The target is a nucleotidyltransferase domain-containing protein from Microbacteriaceae, or one domain of it: MRTQSPLSVITPTVDGDVLAVLARADQAFTISEIRSLVGGRSPEGIRRALARLADEGIVLTQVAGRTALYRLNRDHLAAPSVIALAHLSETLLERLVAELQGWRERPVYAALFGSAARRDMHAASDLDLFLLQPDDHSEDWDEQVATLVRRARGWTGNDPRVLQLAESDARDAAAEDPVLQSVADEGVPLVGAPGAFRRLIGAR

The starting binder is an antibody Fv: VH: QVQLQQSGPGLVKPSGTLSLTCAVSGASILDFRFLSWVRQSPGRGLEWIGGIYVSGATNYSPSLKSRVTMSVDQPKNQFSLHLTSVTAADTAVYYCARKYFLITYWGQGTLVTVSS VL: DIQLTQSPSSLSVSVGDRVTITCRASQAIDVFLAWYQQKPGKAPKLLLYAIDSLESGVPSRFSGSGSGTDFTLTISSLQPEDFATYYCQHSFKEWFFGGGTKVEIK

The predicted pose of the binder on its target:
């Protein structure tokens, strides 16, 4: 799963990327606007994808002067499923939060970081998770982490990579650890107060 | 700018059905994962009624679920609340709300009075 | 079900005072903790989300803190426009609200 290209799990084609753009907003788009949001695709490739999708009725075409505009046909029976697929990254975040919320030994802070948080994943990208653990922990912690990794692998098909540190170790390492600064700067918070974490590690 | 605008009758007879609509402007209703209704009365404070995912899946407050129905009208960019068998205890200011991950946005509120 | 217990239920304070409002959850909660200000006849206005993140346009005299079950809203130096009722909220799958804290002029 790639958080910036969620339909690639079903179809790694221009069609999927175009559908993901159209599914996130109920508005009409020009090819230029779609191309800007998709990235890395030719205007002719996008035009051909739109033509195929319009033939299936999942994309509606509208003409305003000399400009063709395109939108998702939200009356189409497939539209709710396409929209759900376009929001897989938000579903992942909610499942991660729900998992962490159920822990007996909860992290002081937790975040998704790395390429998943930056939305620049490729097919072999890891799923990077940060966990700030309490200074004392029991065997429950290791079992909770193992369960989270197993579930996240099942949900995404990615390899979960867990960076975990005790609160005191994170404080001691923070000034010179670019990974902790990356978690603070680019991470999507899952548990705990982002401002408190930034202060702990001396981030702005 | 995204706005939530509420509409519906401010007076409902006992045993009747309270019906409210919330229109989203400035963005698609499908951009929000969860759409919700909250009410506020002097005796109960703020009370979550329930919500609807844009997929049509619902999650209702256990205390109200037997009387609550919610729906999404995607073409009109609106979502609606229906509360059946109302009594004077249902008199409140009703708010629609939308949630985007960490943040909740609220409508302006509609006072609904249940009275003969 | 999660219960959010706010204390105190009301405060009588003067302009310039430091105000502290607490919100306790019946079980540990995640990042979906928000604080709202409400003035009579108005909808709740978001002050803080994600425990301690300040909403755009909200003055820096407002701050949040806490973790697990215990959360705090602080107003460092109360201004005349800050007389209002304040609510905490947990907004994950089900939504839960604190009972509110009315901040009144002394």
């Amino acid at each position: 799963m790639r958080t910036q290209s969620p339909l690639s799990v079903i179809t790694p084609t221009v069609d999927g990327d175009v559908l993901a753009v159209l599914a996130r907003a109920d508005q009409a788009f020009t090819i230029s606007e779609i191309r800007s949001l998709v990235g890395g695709r030719s205007p002719e490739g996008i035009r051909r994808a739109l033509a195929r999708l319009a033939d299936e009725g999942i994309v509606l075409t509208q003409v305003a002067g000399r400009t063709a505009l395109y939108r998702l046909n939200r009356d189409h029976l497939a539209a709710p499923s396409v929209i759900a697929l376009a929001h897989l990254s938000e579903t992942l975040l909610e499942r991660l939060v729900a998992e962490l919320q159920g822990w007996r030994e909860r992290p002081v802070y937790a975040a998704l970081f790395g390429s998943a948080a930056r939305r620049d994943m490729h097919a072999a990208s890891d799923l990077d998770l940060f966990l700030l653990q309490p200074d004392d922990h029991s065997e429950d912690w290791d079992e909770q982490v193992a369960t989270l990794v197993r579930r996240a692998r099942g949900w995404t098909g990615n390899d979960p990579r867990v960076l975990q540190l005790a609160e005191s170790d994170a404080r001691d390492a923070a000034a010179e650890d670019p990974v902790l600064q990356s978690v603070a700067d680019e991470g999507v918070p899952l548990v705990g107060a982002p401002g408190a974490f930034r202060r702990l590690i001396g981030a702005r | 700018q995204v706005q939530l605008q509420q509409s519906g009758p401010g007076l409902v007879k006992p045993s009747g059905t309270l019906s409210l609509t919330c229109a989203v402007s400035g963005a698609s209703i499908l951009d929000f994962r969860f759409l919700s209704w909250v009410r506020q009365s002097p005796g109960r404070g703020l009370e979550w009624i329930g919500g609807i995912y844009v997929s049509g899946a619902t999650n209702y407050s256990p205390s109200l679920k037997s009387r609550v129905t919610m729906s999404v009208d995607q073409p009109k960019n609106q979502f609606s609340l229906h509360l059946t068998s109302v009594t004077a205890a249902d008199t409140a200011v009703y708010y629609c709300a939308r949630k985007y991950f960490l943040i909740t946005y609220w409508g302006q509120g509609t006072l609904v009075t249940v009275s003969s | 079900d999660i219960q959010l217990t706010q204390s105190p239920s009301s405060l009588s304070v003067s302009v310039g005072d430091r105000v502290t409002i607490t919100c306790r959850a019946s079980q540990a909660i995640d990042v979906f903790l928000a604080w709202y200000q409400q003035k009579p006849g108005k909808a709740p206005k978001l002050l803080l989300y994600a425990i301690d993140s300040l909403e755009s346009g909200v003055p820096s005299r407002f701050s949040g803190s806490g973790s697990g079950t215990d959360f705090t809203l602080t107003i460092s130096s109360l201004q005349p426009e800050d007389f209002a009722t304040y609510y905490c909220q947990h907004s994950f799958k089900e939504w839960f609200f604190g009972g509110g804290t009315k901040v009144e002029i002394k």

The site spans the target's helical residues from A79 to Q101, a strand from V188 to V191, the turn and helix that follow it, and loops around D26, R74 and R106. Binder residues are marked HC (heavy chain) or LC (light chain) and numbered sequentially along each chain; unmarked residues belong to the target. Each mutant is compared with the template, the best design so far. All structures and outcomes here are model predictions, not experimental results.

## Mutant 1

Replacing L with V at HC position 30 is expected to lower affinity. The leucine rests against R74 and I83, and the shorter valine may not reach them, although the mutant cannot be placed reliably enough to tell.

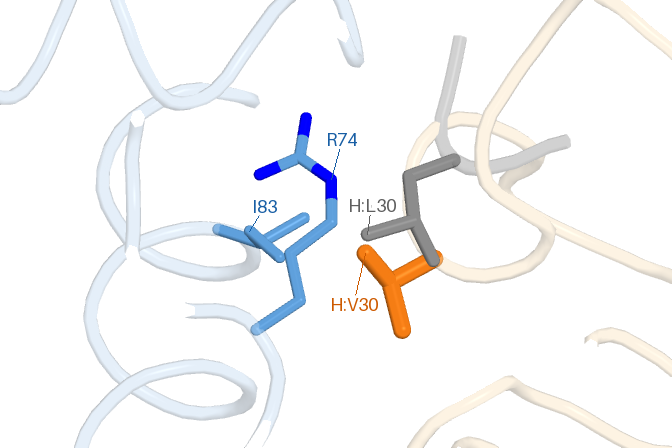
HC L to V at position 30 beside R74 and I83, with the old side chain gray, the new one orange and target residues blue. The close-ups each come from a single predicted structure, whose polar contacts are dashed; a bond that most other predictions lack is treated as absent in the text.

## Mutant 2

L to V at HC position 30, with D to N at LC position 52: a far worse predicted binder. LC D52 lies against A193 and hydrogen bonds to the backbone of G195 and A196. These sit at the start of a helix, where exposed NH groups suit a negative charge. Neutral asparagine probably deepens the loss seen with valine alone, but the binding geometry is uncertain.

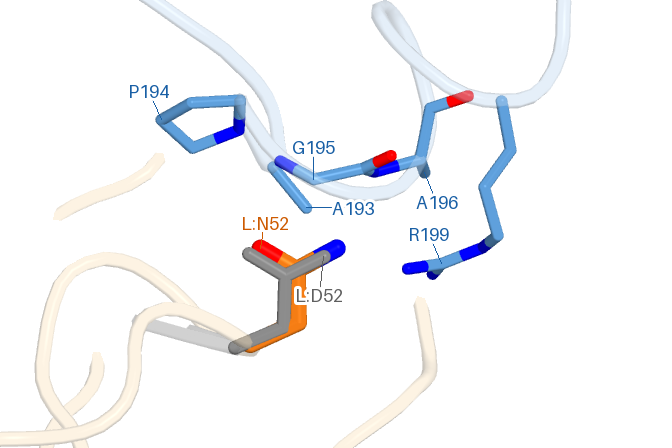
LC D to N at position 52, overlaid on the template's pose near G195 and A196.

## Mutant 3

The variant with R to N at HC position 33, D to S at LC position 30 and A to L at LC position 50 is predicted to fall far below the template. HC R33 meets E90 and forms a salt bridge with E94, LC D30 touches V97, and LC A50 grazes A193 and P194. Two side chains shrink and one grows where room may be scarce. No dependable complex emerges, and the effects cannot be separated.

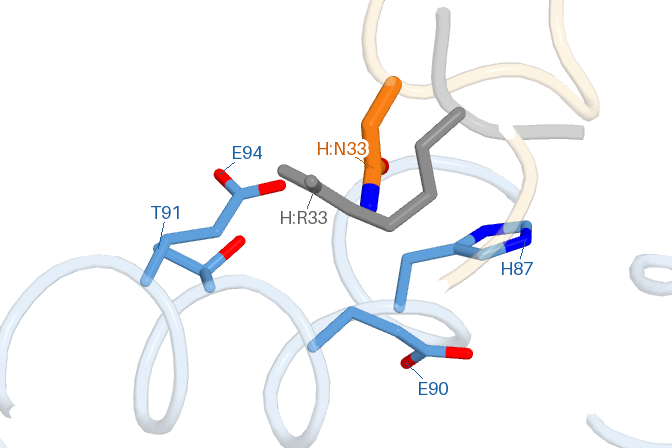
HC R to N at position 33, with H87, E90, T91 and E94.

## Mutant 4

With K to R at HC position 99 and I to L at LC position 29, the binder is predicted to grip the target better. The lysine has no lasting contact, whereas the longer arginine forms a salt bridge with E94. LC position 29 stays peripheral, brushing R106 and now Q101. The salt bridge is the likelier cause, though it is not tested alone. Both replacements enter the template.

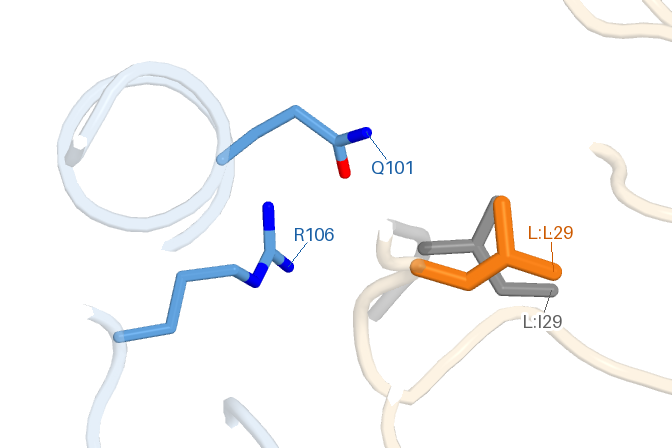
LC I to L at position 29, near Q101 and R106.

## Mutant 5

Under R to N at HC position 33 and I to S at LC position 51, the modelled interaction is strongly disfavoured. In the template, HC R33 engages E90, T91 and E94, while LC I51 covers G192 and A193. Small polar side chains would plausibly leave both patches bare, but the mutant's orientation is unresolved.

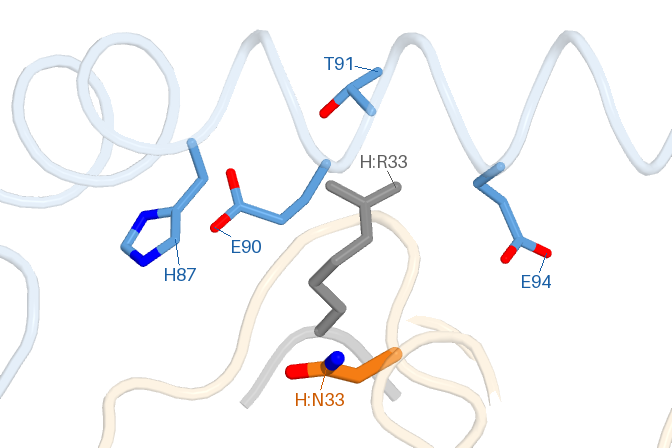
HC R to N at position 33, alongside E90, T91 and E94.

## Mutant 6

When D to F is applied at LC position 52, predicted binding weakens sharply and no trustworthy arrangement is found. A phenyl ring cannot accept hydrogen bonds from G195 and A196, and may crowd the start of their helix. This single replacement isolates the importance of the aspartate.

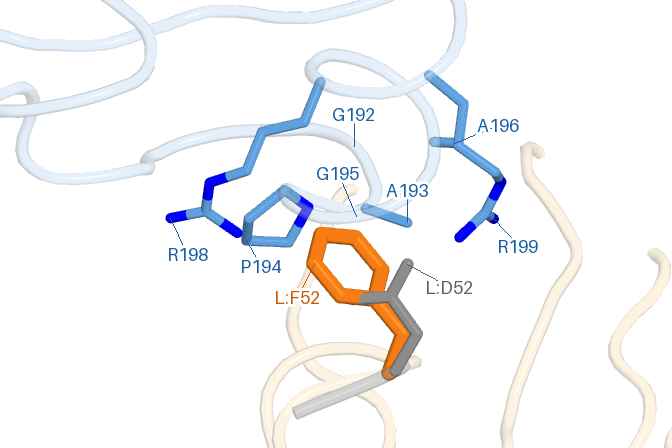
LC D to F at position 52, overlaid on the template's pose around A193, G195 and A196.

## Mutant 7

Replacing V with Q at LC position 31 and I with Y at LC position 51 is expected to lower affinity greatly. LC V31 nestles against P189 and L190, with a backbone hydrogen bond to L190, and LC I51 lies on G192 and A193. Larger, more polar side chains may push the binder off this stretch, though the model offers no firm placement.

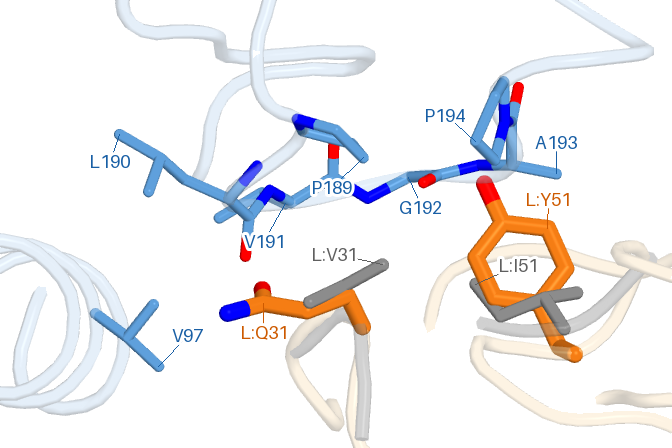
LC V to Q at position 31 and I to Y at position 51, overlaid on the template's pose along P189 to P194.

## Mutant 8

Q to N at position 27, L to N at position 29 and D to Q at position 52, all in LC: a much poorer predicted binder. The first two residues only skim the target near Q101 and R106. The complex is ill defined, but losing the carboxylate that faces G195 and A196 is again a suspect. Asparagine at LC position 29 could also unsettle its own loop.

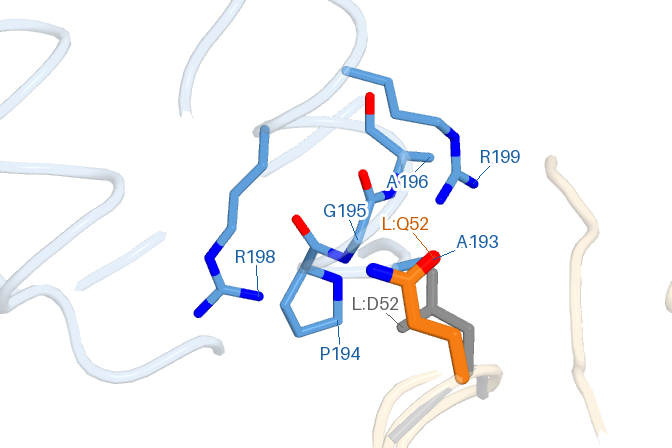
LC D to Q at position 52, overlaid on the template's pose near G195, A196 and R199.

## Mutant 9

The variant with F to Y at HC position 101 outperforms the template in predicted binding. The ring keeps its contacts with L93 and V188, and the added hydroxyl hydrogen bonds to the backbone of P189. It appears to gain a polar anchor at no cost in hydrophobic packing, and this mutant becomes the template.

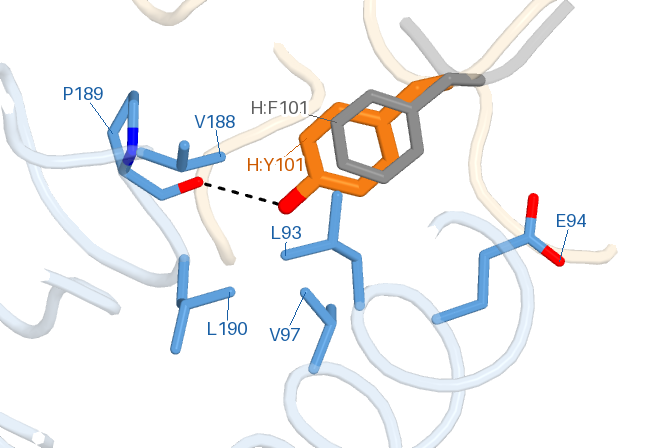
HC F to Y at position 101, among L93, V188 and P189.

## Mutant 10

With R to F at HC position 33 and D to N at LC position 30, the computed grip on the target improves. HC F33 gives up the bonds to T91 and E94 but lies against E90 and E94. Broad coverage of this helix may matter more than charge here, especially with HC R99 available to pair with E94. LC N30 keeps the V97 contact and adds a hydrogen bond to Q101.

Elsewhere, HC Q74 meets R74 and LC D52 pairs with R199, while HC D31 loses a hydrogen bond to the D26 backbone. Neither replacement can take sole credit, and both are kept.

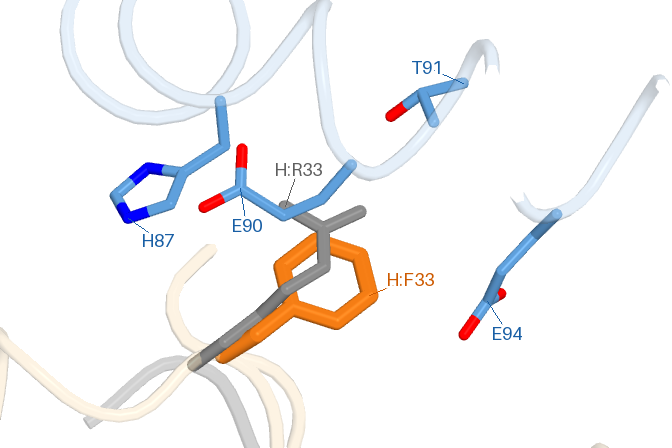
HC R to F at position 33 beside E90, T91 and E94, with the old binder overlaid on the new pose.

## Mutant 11

Under F to L at HC position 33 and Y to W at HC position 101, predicted binding is disfavoured. Leucine only grazes E90 and loses E94. Tryptophan keeps L93 but loses V188 and the bond to P189, perhaps because it is too bulky. HC Q74 also parts from R74. Either replacement could explain the decline.

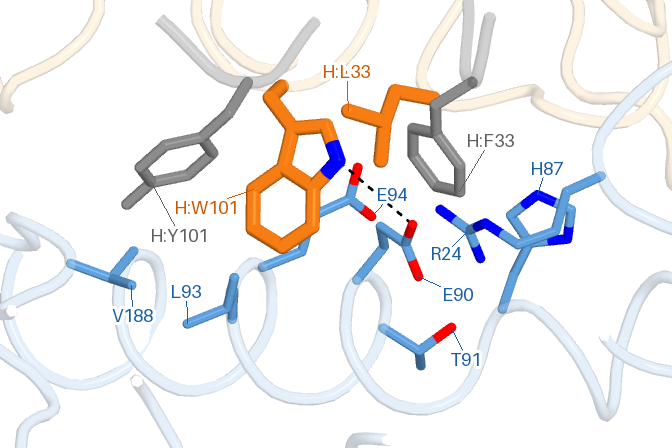
HC F to L at position 33 and Y to W at position 101, with E90, L93, E94 and V188.

## Mutant 12

When S to D at HC position 55 is combined with Y to R at HC position 101, binding is predicted to weaken. HC position 55 has no stable contact in either form. The arginine forfeits the tyrosine's hold on L93, V188 and P189 and brings a positive charge close to R119, making it the more probable cause.

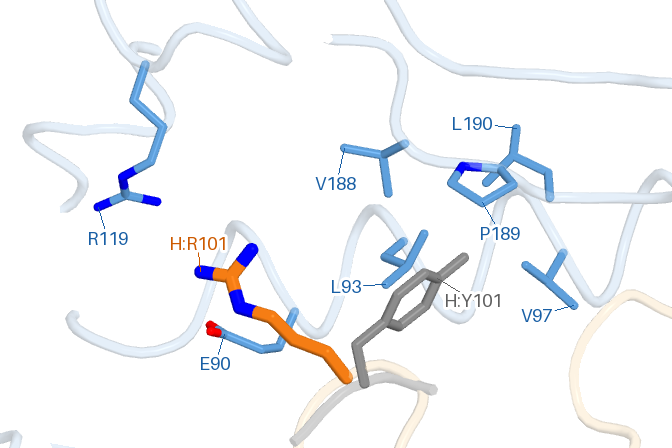
HC Y to R at position 101, near L93, R119 and V188.

## Mutant 13

Replacing I with V at HC positions 29 and 103, and K with P at LC position 93, is expected to raise affinity. Neither HC position holds a contact before or after, and proline removes the lysine's faint touch on A98, so direct contacts do not explain the gain. The loops may settle differently: HC D31 now meets A25 and regains its bond to the D26 backbone, and HC Y53 hydrogen bonds to E94. All three replacements are carried forward.

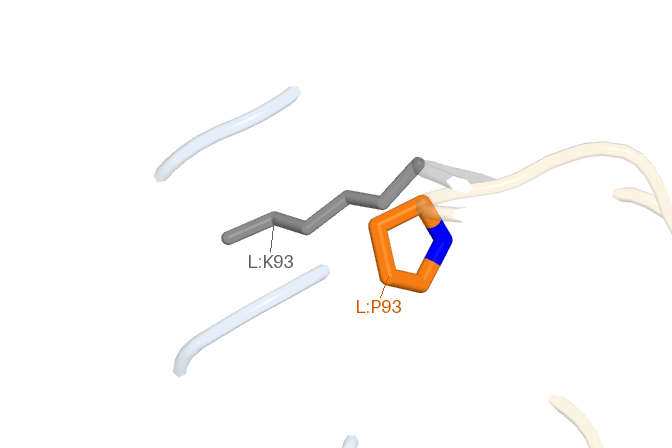
LC K to P at position 93, with the old binder overlaid on the new pose and no target residue close enough to draw.

## Mutant 14

N to S at LC position 30, with D to E at LC position 52: a far weaker binder by prediction. Serine loses the hydrogen bonds to Q101 and only brushes V97, Q101 and L190. Glutamate forms a salt bridge with R199 but loses the backbone bonds to G195 and A196, suggesting that length matters as well as charge. The contacts of HC Y101 with V97 and LC A50 with P194 also disappear. The two replacements may share the blame.

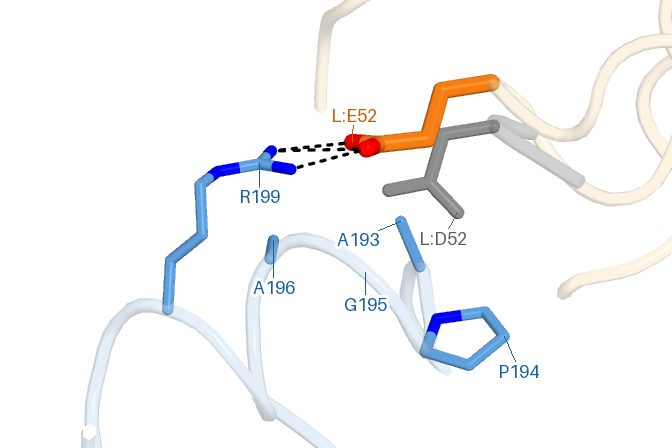
LC D to E at position 52, with G195, A196 and R199.

## What the target wants

The best design is mutant 13, which has a confidently modelled interface and is predicted to bind far better than the start: VH: QVQLQQSGPGLVKPSGTLSLTCAVSGASVLDFFFLSWVRQSPGRGLEWIGGIYVSGATNYSPSLKSRVTMSVDQPKNQFSLHLTSVTAADTAVYYCARRYYLVTYWGQGTLVTVSS VL: DIQLTQSPSSLSVSVGDRVTITCRASQALNVFLAWYQQKPGKAPKLLLYAIDSLESGVPSRFSGSGSGTDFTLTISSLQPEDFATYYCQHSFPEWFFGGGTKVEIK

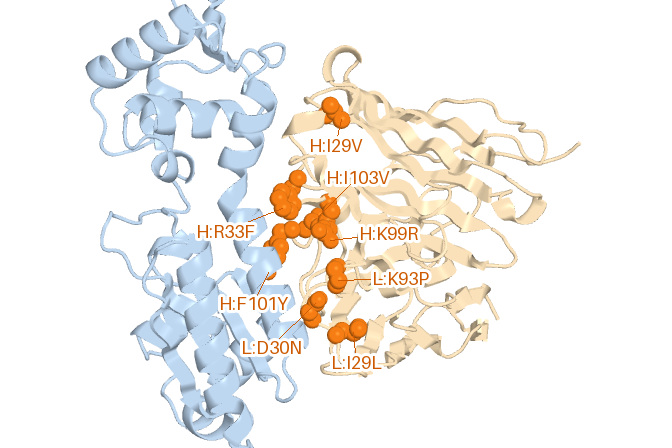
The final complex, with the target pale blue, the binder pale orange and side chains that differ from the start as orange spheres.

Along the helical face, the predictions favour an aromatic ring at HC position 33 over H87 to E94, arginine at HC position 99 to pair with E94, and asparagine at LC position 30 to bond with Q101. LC F32 and LC F92 cover V97, and leucine at HC position 30 reaches P80 and I83.

Along the strand and the turn beyond it, they favour tyrosine at HC position 101, which joins hydrophobic packing to a backbone hydrogen bond, and compact nonpolar side chains at LC positions 31 and 51. LC position 52 calls for aspartate, facing the backbone of G195 and A196; every mutant that replaces it fares far worse.

The predictions argue against shortening HC L30, placing smaller side chains at HC position 33 or serine at LC position 30, adding bulk or positive charge at HC position 101, and putting polar residues at LC positions 31 and 51. Apart from the first, these cautions rest on combined replacements and are less certain.